# Substitutions in a nanobody against ribosomal protein uL23

The target is the archaeal large ribosomal subunit protein uL23.

Target sequence: MVLKHVLPSEKATLMIDAENKLPFVVDLRANRAEIKREVEIVFETPVKSVRTMISSKGKKKAIIEFEDEGKAKEVGTSLGIL

Starting nanobody, numbered sequentially along the chain: QVQLQESGGGLVQPGGSLRLSCAASGFTFSDSVMYWVRQAPEKGLEWVSTITGHRGRTYYKDSVKGRFTVSRDNAKNTLYLQMNSLKPEDAAQYYCAALVIRNGFFNAYRGQGTQVTVSS

This is the structural model for those sequences.
Amino acid sequence: MVLKHVLPSEKATLMIDAENKLPFVVDLRANRAEIKREVEIVFETPVKSVRTMISSKGKKKAIIEFEDEGKAKEVGTSLGIL
Amino acid sequence: QVQLQESGGGLVQPGGSLRLSCAASGFTFSDSVMYWVRQAPEKGLEWVSTITGHRGRTYYKDSVKGRFTVSRDNAKNTLYLQMNSLKPEDAAQYYCAALVIRNGFFNAYRGQGTQVTVSS
């Protein structure tokens, strides 16, 4: 399991609405293919792209872009970040 | 508190069948992705099957495909594994596992397991 939690923030809300994207904190050792697979299984929806980065606090973040329009908002709502 | 309790293991001859059950409590079962994993003596944990929460889509390790069927009964908070055409290599401790999402956090839980023994 590579997903740790979703990242709630004002910036995350903008990604959801404008870009159909949702940010997560993930396991430091996770690669993009593993992240894509787990998101697609957990949320039962295709993922268009995954970008990863290391934050200044040393945590690995992943920005998930969904294939289907409006899916980031749907997923964000189900996770309790609206 | 999340609890997972497996049952239904036992001794069976090659070619036989068993049905495993996993009783779940302490979380919203219908929302959780559920797994079966197994461990043979002196081996690591091996993934066997997955069933998703909402659509109930199923996935299987290649070596069990066509012989094993995972299912869930959300009204009874119970996960099942029907194992047919059992082989000696299927002998293992079988564990039920759940991916639980709370407040945007993902946590994995695993039960204590049930033993499946296959011998002639």

All structures and changes in binding described here are computational predictions, and none has been checked by experiment.

## 1. N107->T

With N107->T, the predicted association of the binder with the target seems to hold. N107, in the binder's CDR3, only grazes target M1, and threonine does the same. Exchanging small polar side chains at the margin of the interface appears to matter little, and the starting design remains the parent, the best design so far.

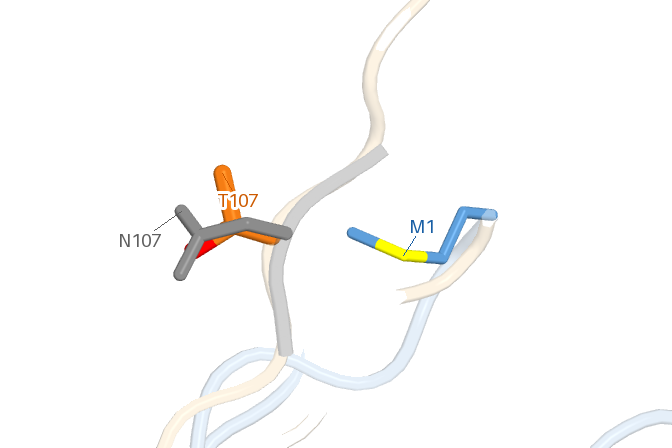
N107->T beside target M1, with the old side chain in gray, the new one in orange and the target in blue. These views use one predicted model apiece and draw its polar contacts as dashes; the text follows the consensus of the predictions, so the two can differ.

## 2. V33->E and T52->H

The mutant carrying V33->E and T52->H is predicted to bind far less tightly than the parent. In the parent, V33 of CDR1 rests on target V42, while T52 of CDR2 lies against target I41 and E44 and hydrogen-bonds to the latter. The mutant cannot be placed reliably on the target. A charge beside a hydrophobic helix surface and a bulky ring in place of threonine could each be harmful, but their effects cannot be separated. Neither is kept.

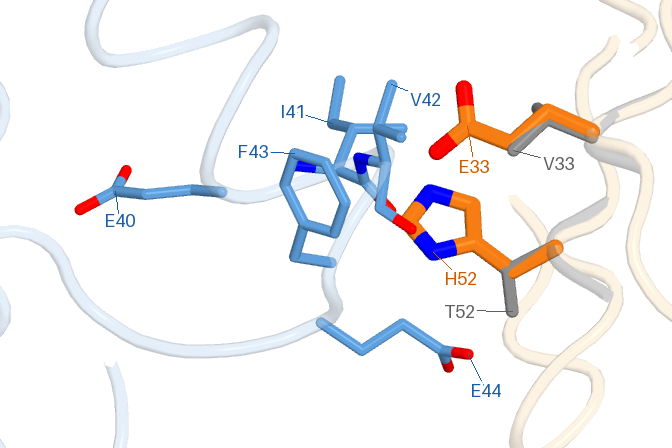
V33->E and T52->H laid onto the parent's pose, with target residues E40 through E44.

## 3. F105->Q and F106->M

If the binder undergoes F105->Q and F106->M, its complex with the target is expected to form far less readily. In the parent's CDR3, F105 leans on target H5. F106 nestles among target M1, L3, K4, H5, F24 and F43, and its backbone hydrogen-bonds to that of K4. The mutant has no dependable bound model, though losing both aromatic rings plausibly strips away much of this packing. The parent stays.

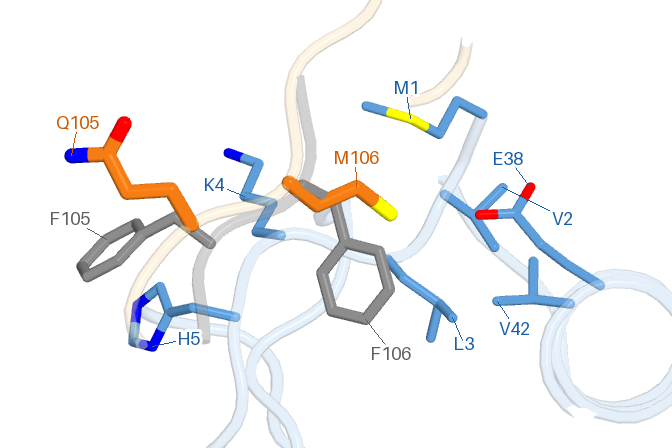
F105->Q and F106->M overlaid on the parent's pose, near target M1 through H5, E38 and V42.

## 4. F106->V

With F106->V, the computed association deteriorates. Valine is still hydrophobic, but it is short and branches close to the backbone, so it probably cannot reach across the target's L3, F24 and F43 as the ring does. Its actual contacts are uncertain. Hydrophobic character alone seems insufficient here, and F106 is retained.

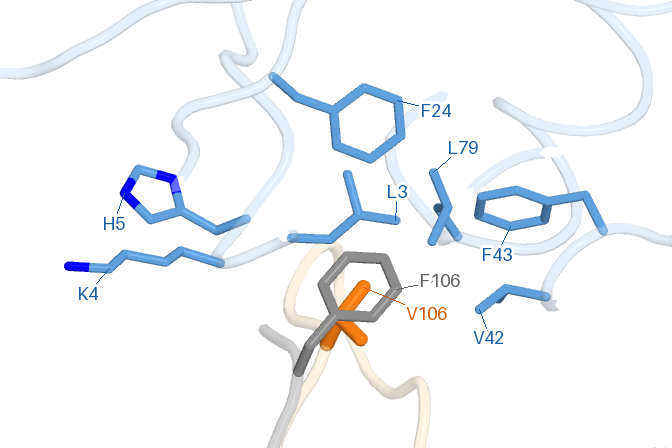
F106->V among target L3, K4, H5, F24, V42, F43 and L79.

## 5. T52->N and R55->W

The complex between the target and the T52->N, R55->W mutant is predicted to be less tight than the parent's. Both original CDR2 residues press against target E44, T52 adding a hydrogen bond and R55 a backbone hydrogen bond. No trustworthy pose emerges for the mutant. A longer amide or a large indole might disturb the fit around the glutamate, but neither can be singled out, and both are dropped.

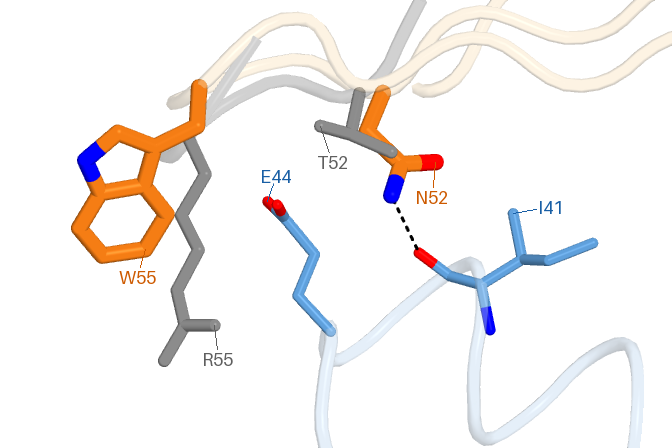
T52->N and R55->W beside target I41 and E44.

## 6. T52->K

If the binder undergoes T52->K, the complex is expected to form less readily. Lysine might seem a natural partner for target E44, but it replaces a short hydrogen-bonding side chain with a long, flexible one. The new binding geometry is unresolved. A reasonable inference is that a hydroxyl held near the backbone serves this site better than an opposite charge, and the parent is unchanged.

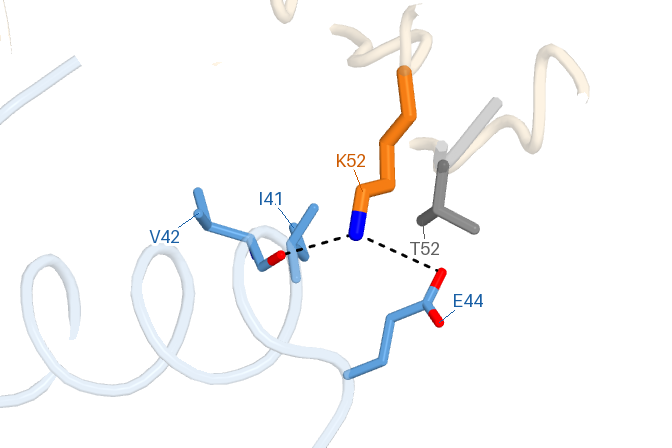
T52->K near target I41, V42 and E44.

## 7. T52->S

With T52->S, the predicted association improves. Serine preserves the hydrogen bond and the packing with target E44 while giving up contact with target I41. Nearby, binder V33 gains contact with I41, and binder L99 loses its contact with target V42. Removing threonine's methyl group may let the loops settle more comfortably against the helix while the hydroxyl stays in place. This mutant becomes the parent.

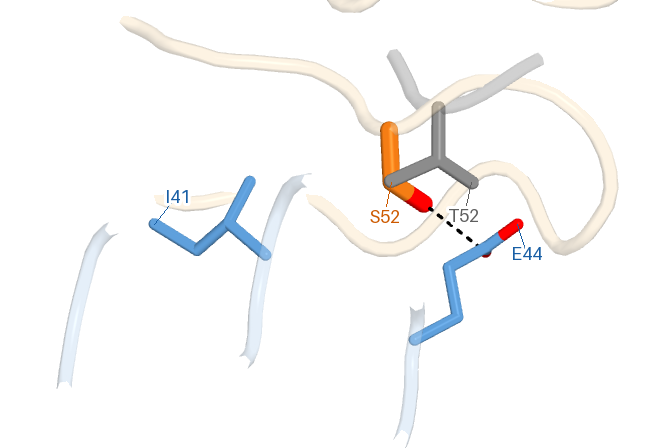
T52->S with target I41 and E44.

## 8. R55->V

The R55->V mutant is computed to bind about as tightly as the parent. Like arginine, valine lies against target E44 and maintains the backbone hydrogen bond to it. This suggests that the positive charge is dispensable as long as the CDR2 backbone keeps its position. With no clear gain, the parent keeps R55.

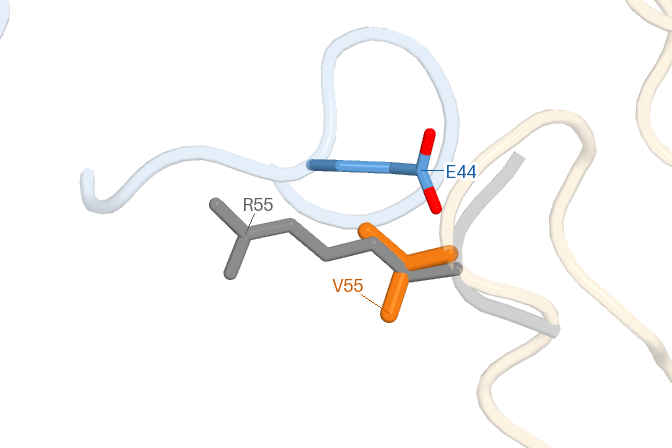
R55->V next to target E44.

## 9. G53->A

If the binder undergoes G53->A, the complex is expected to form more readily. This CDR2 residue only brushes target E44 before and after, so the contacts do not explain the gain. Alanine allows fewer backbone conformations than glycine and may steady the loop while adding little bulk. A53 is carried forward with S52.

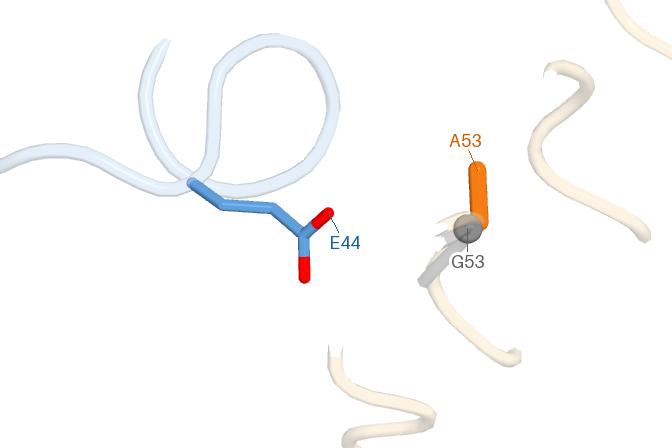
G53->A near target E44.

## 10. A53->N

With A53->N, the modelled association deteriorates sharply. Alanine lightly touches target E44, and asparagine makes only glancing contact with E44 and V42. So small a difference in contacts does not account for the loss. The larger polar group may strain the loop or shed water without finding a hydrogen-bond partner. The parent keeps A53.

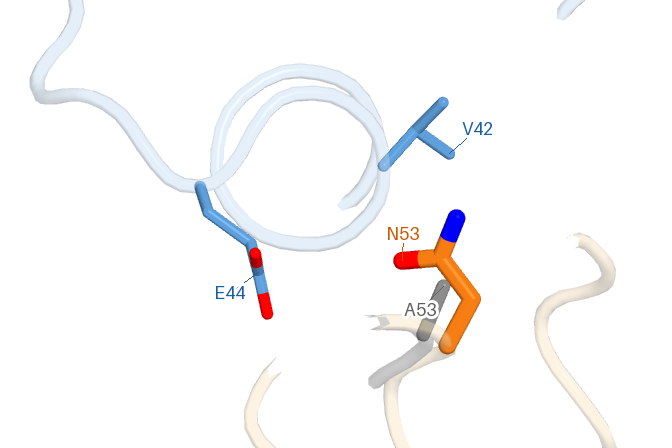
A53->N beside target V42 and E44.

## 11. F106->D

The F106->D mutant is predicted to bind far less tightly than the parent. In the current parent, F106 is surrounded by target L3, K4, H5, F24 and F43, and it still pairs with the K4 backbone. No reliable complex is obtained with aspartate, which would both remove the ring and bring a charge into largely nonpolar surroundings. The substitution is discarded.

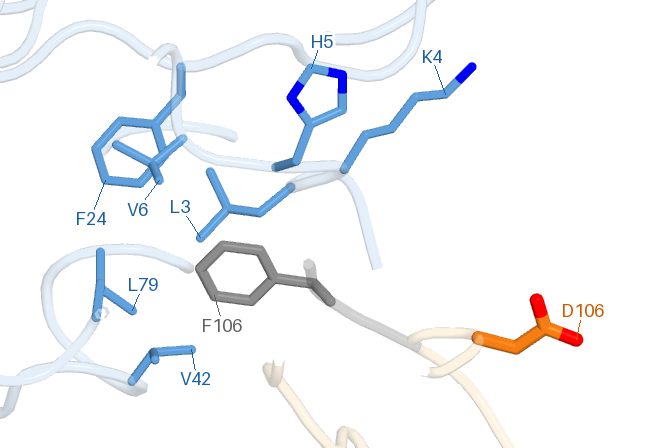
F106->D laid onto the parent's pose, with target L3 through V6, F24, V42 and L79.

## 12. A53->K

If the binder undergoes A53->K, the complex is expected to form far less readily. Lysine makes fuller contact with target E44 than alanine does. However, binder S52 no longer packs against E44, and binder H54 and R55 both lose their backbone hydrogen bonds to it. The long side chain appears to gain its contact at the expense of its neighbors. Together with the asparagine mutant, this argues for a small residue, and A53 stays.

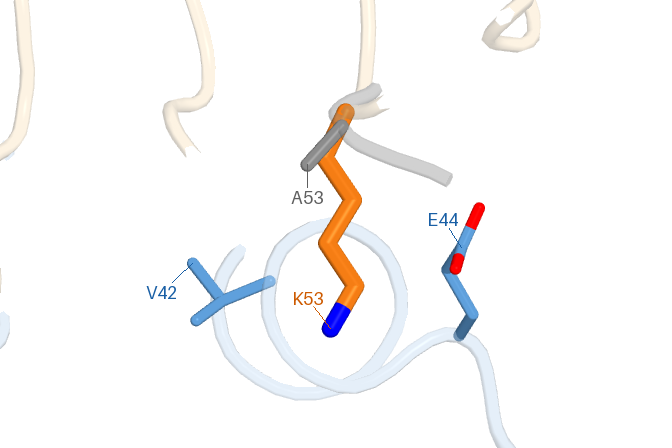
A53->K with target V42 and E44.

## 13. F105->D and A108->I

With F105->D and A108->I, the predicted association deteriorates greatly. In the parent's CDR3, F105 lies on target H5 and A108 on target M1, but where their replacements sit is uncertain. Aspartate removes an aromatic face, and isoleucine may crowd a place that suits a methyl group. Either or both could be responsible, and neither is adopted.

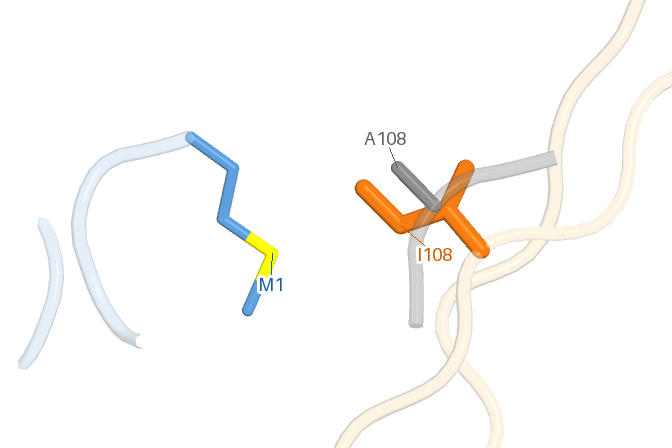
A108->I beside target M1.

## 14. F106->S

The complex between the target and the F106->S mutant is computed to be much weaker than the parent's. The mutant yields no convincing pose, and a small polar side chain presumably leaves the space beside target L3, F24 and F43 unfilled. Since serine is neutral, a large loss at this position does not require a buried charge. F106 remains.

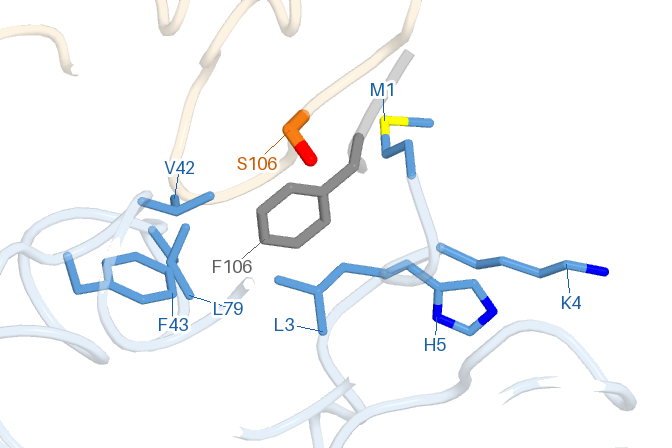
F106->S overlaid on the parent's pose, among target M1, L3, K4, H5, V42, F43 and L79.

## 15. F105->Y

If the binder undergoes F105->Y, the complex is expected to form more readily. Tyrosine rests on target H5 just as phenylalanine does, and no new contact accounts for the improvement. One possibility is that the hydroxyl suits the polar surroundings of the histidine while the ring preserves the packing. Y105 joins S52 and A53 in the parent.

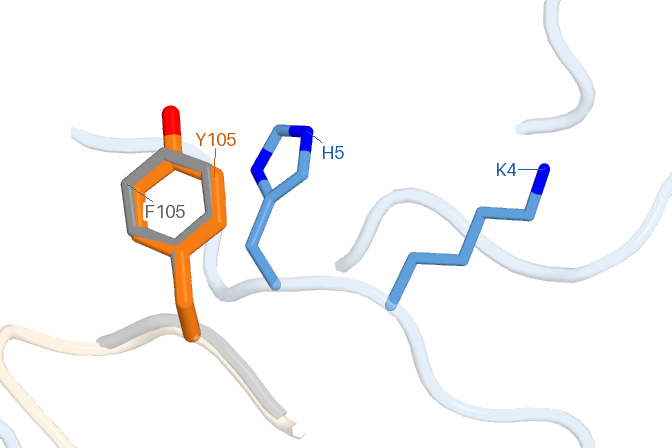
F105->Y with target K4 and H5.

## 16. R55->K

With R55->K, the modelled association deteriorates severely. Arginine's packing and backbone hydrogen bond with target E44 disappear, and lysine finds no lasting contact with the target. Binder S52 also loses its packing on E44, and binder H54 its backbone hydrogen bond. Valine is tolerated here while lysine is not, so charge is a poor guide. The outcome seems to follow whether the loop keeps its hold on E44, although why lysine upsets that hold is unclear. R55 is retained.

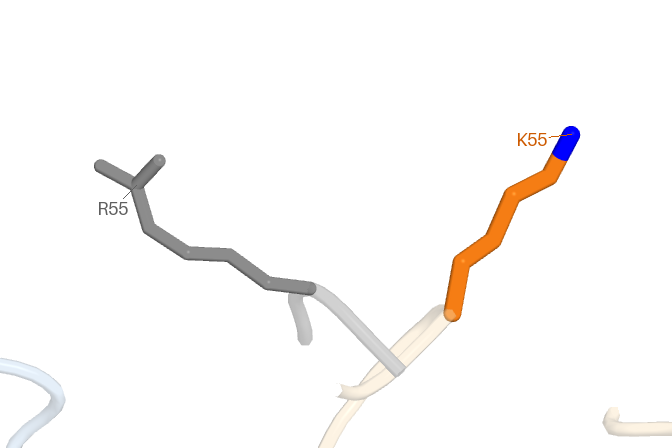
R55->K with the parent laid onto the mutant's pose, and no target residue near enough to be drawn.

## 17. H54->S and F106->Y

The mutant carrying H54->S and F106->Y is predicted to bind far less tightly than the parent. In this parent, H54 hydrogen-bonds to target E44 through both backbone and side chain, and F106 occupies its site beside target L3, F24 and F43. The mutant's placement is too uncertain to assign contacts. Serine may fall short of E44, or the tyrosine hydroxyl may fit poorly among nonpolar groups. Neither substitution is tested alone, and neither is kept.

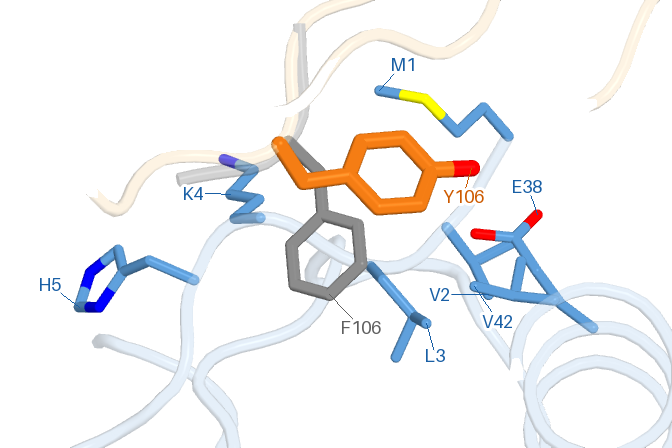
F106->Y laid onto the parent's pose, near target M1 through H5, E38 and V42.

## 18. L99->I and N107->F

If the binder undergoes L99->I and N107->F, the complex is expected to form more readily. In CDR3, isoleucine takes over leucine's packing against target M1. Phenylalanine skims the same methionine, whereas N107 has no persistent target contact in this parent. A more hydrophobic setting for M1 may help, but the contacts change little and the gain cannot be assigned to either substitution. Both are carried forward.

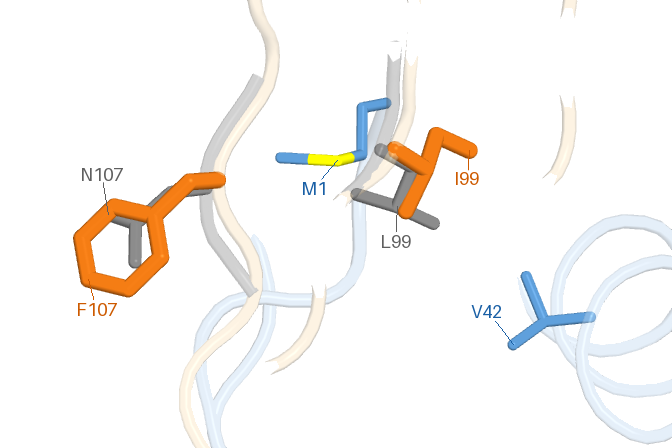
L99->I and N107->F with target M1 and V42.

## The best design and what the target favors

The best design of the series combines T52->S, G53->A, L99->I, F105->Y and N107->F. It is predicted to bind far better than the starting nanobody, and its interface is modelled with confidence.

Final sequence: QVQLQESGGGLVQPGGSLRLSCAASGFTFSDSVMYWVRQAPEKGLEWVSTISAHRGRTYYKDSVKGRFTVSRDNAKNTLYLQMNSLKPEDAAQYYCAAIVIRNGYFFAYRGQGTQVTVSS

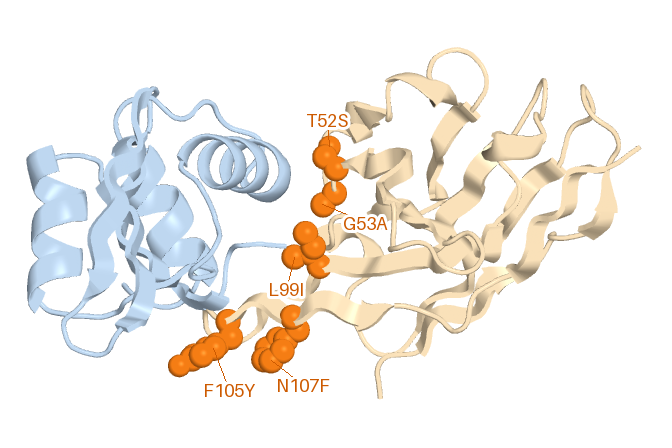
The whole final complex, with the target in pale blue, the binder in pale orange and the side chains that differ from the start as orange spheres.

The predictions favor a CDR3 that runs along the target's N-terminal strand, with the backbones of binder G104 and F106 bonded to those of target V6 and K4. Phenylalanine is preferred at binder position 106, where it reaches target L3, F24 and F43. Valine, serine and aspartate all weaken predicted binding there, while methionine and tyrosine appear only in unfavorable pairs. Position 105 suits an aromatic ring against target H5, with tyrosine ahead of phenylalanine.

Hydrophobic contacts extend the modelled interface. Binder I99 and A108 meet target M1, and binder I101 meets target L79. Binder V33 covers target I41 and V42, with binder Y59 also on I41. Position 107 is peripheral and appears tolerant, with phenylalanine favored in combination with I99.

In CDR2, the predictions favor a loop fitted closely around target E44, with serine at 52, alanine at 53, and backbone hydrogen bonds from H54 and from either arginine or valine at 55. They argue against larger side chains at 52 and 53, and against lysine at 52, 53 or 55. At this glutamate, preserving the loop's shape and hydrogen bonds appears to count for more than offering an opposite charge.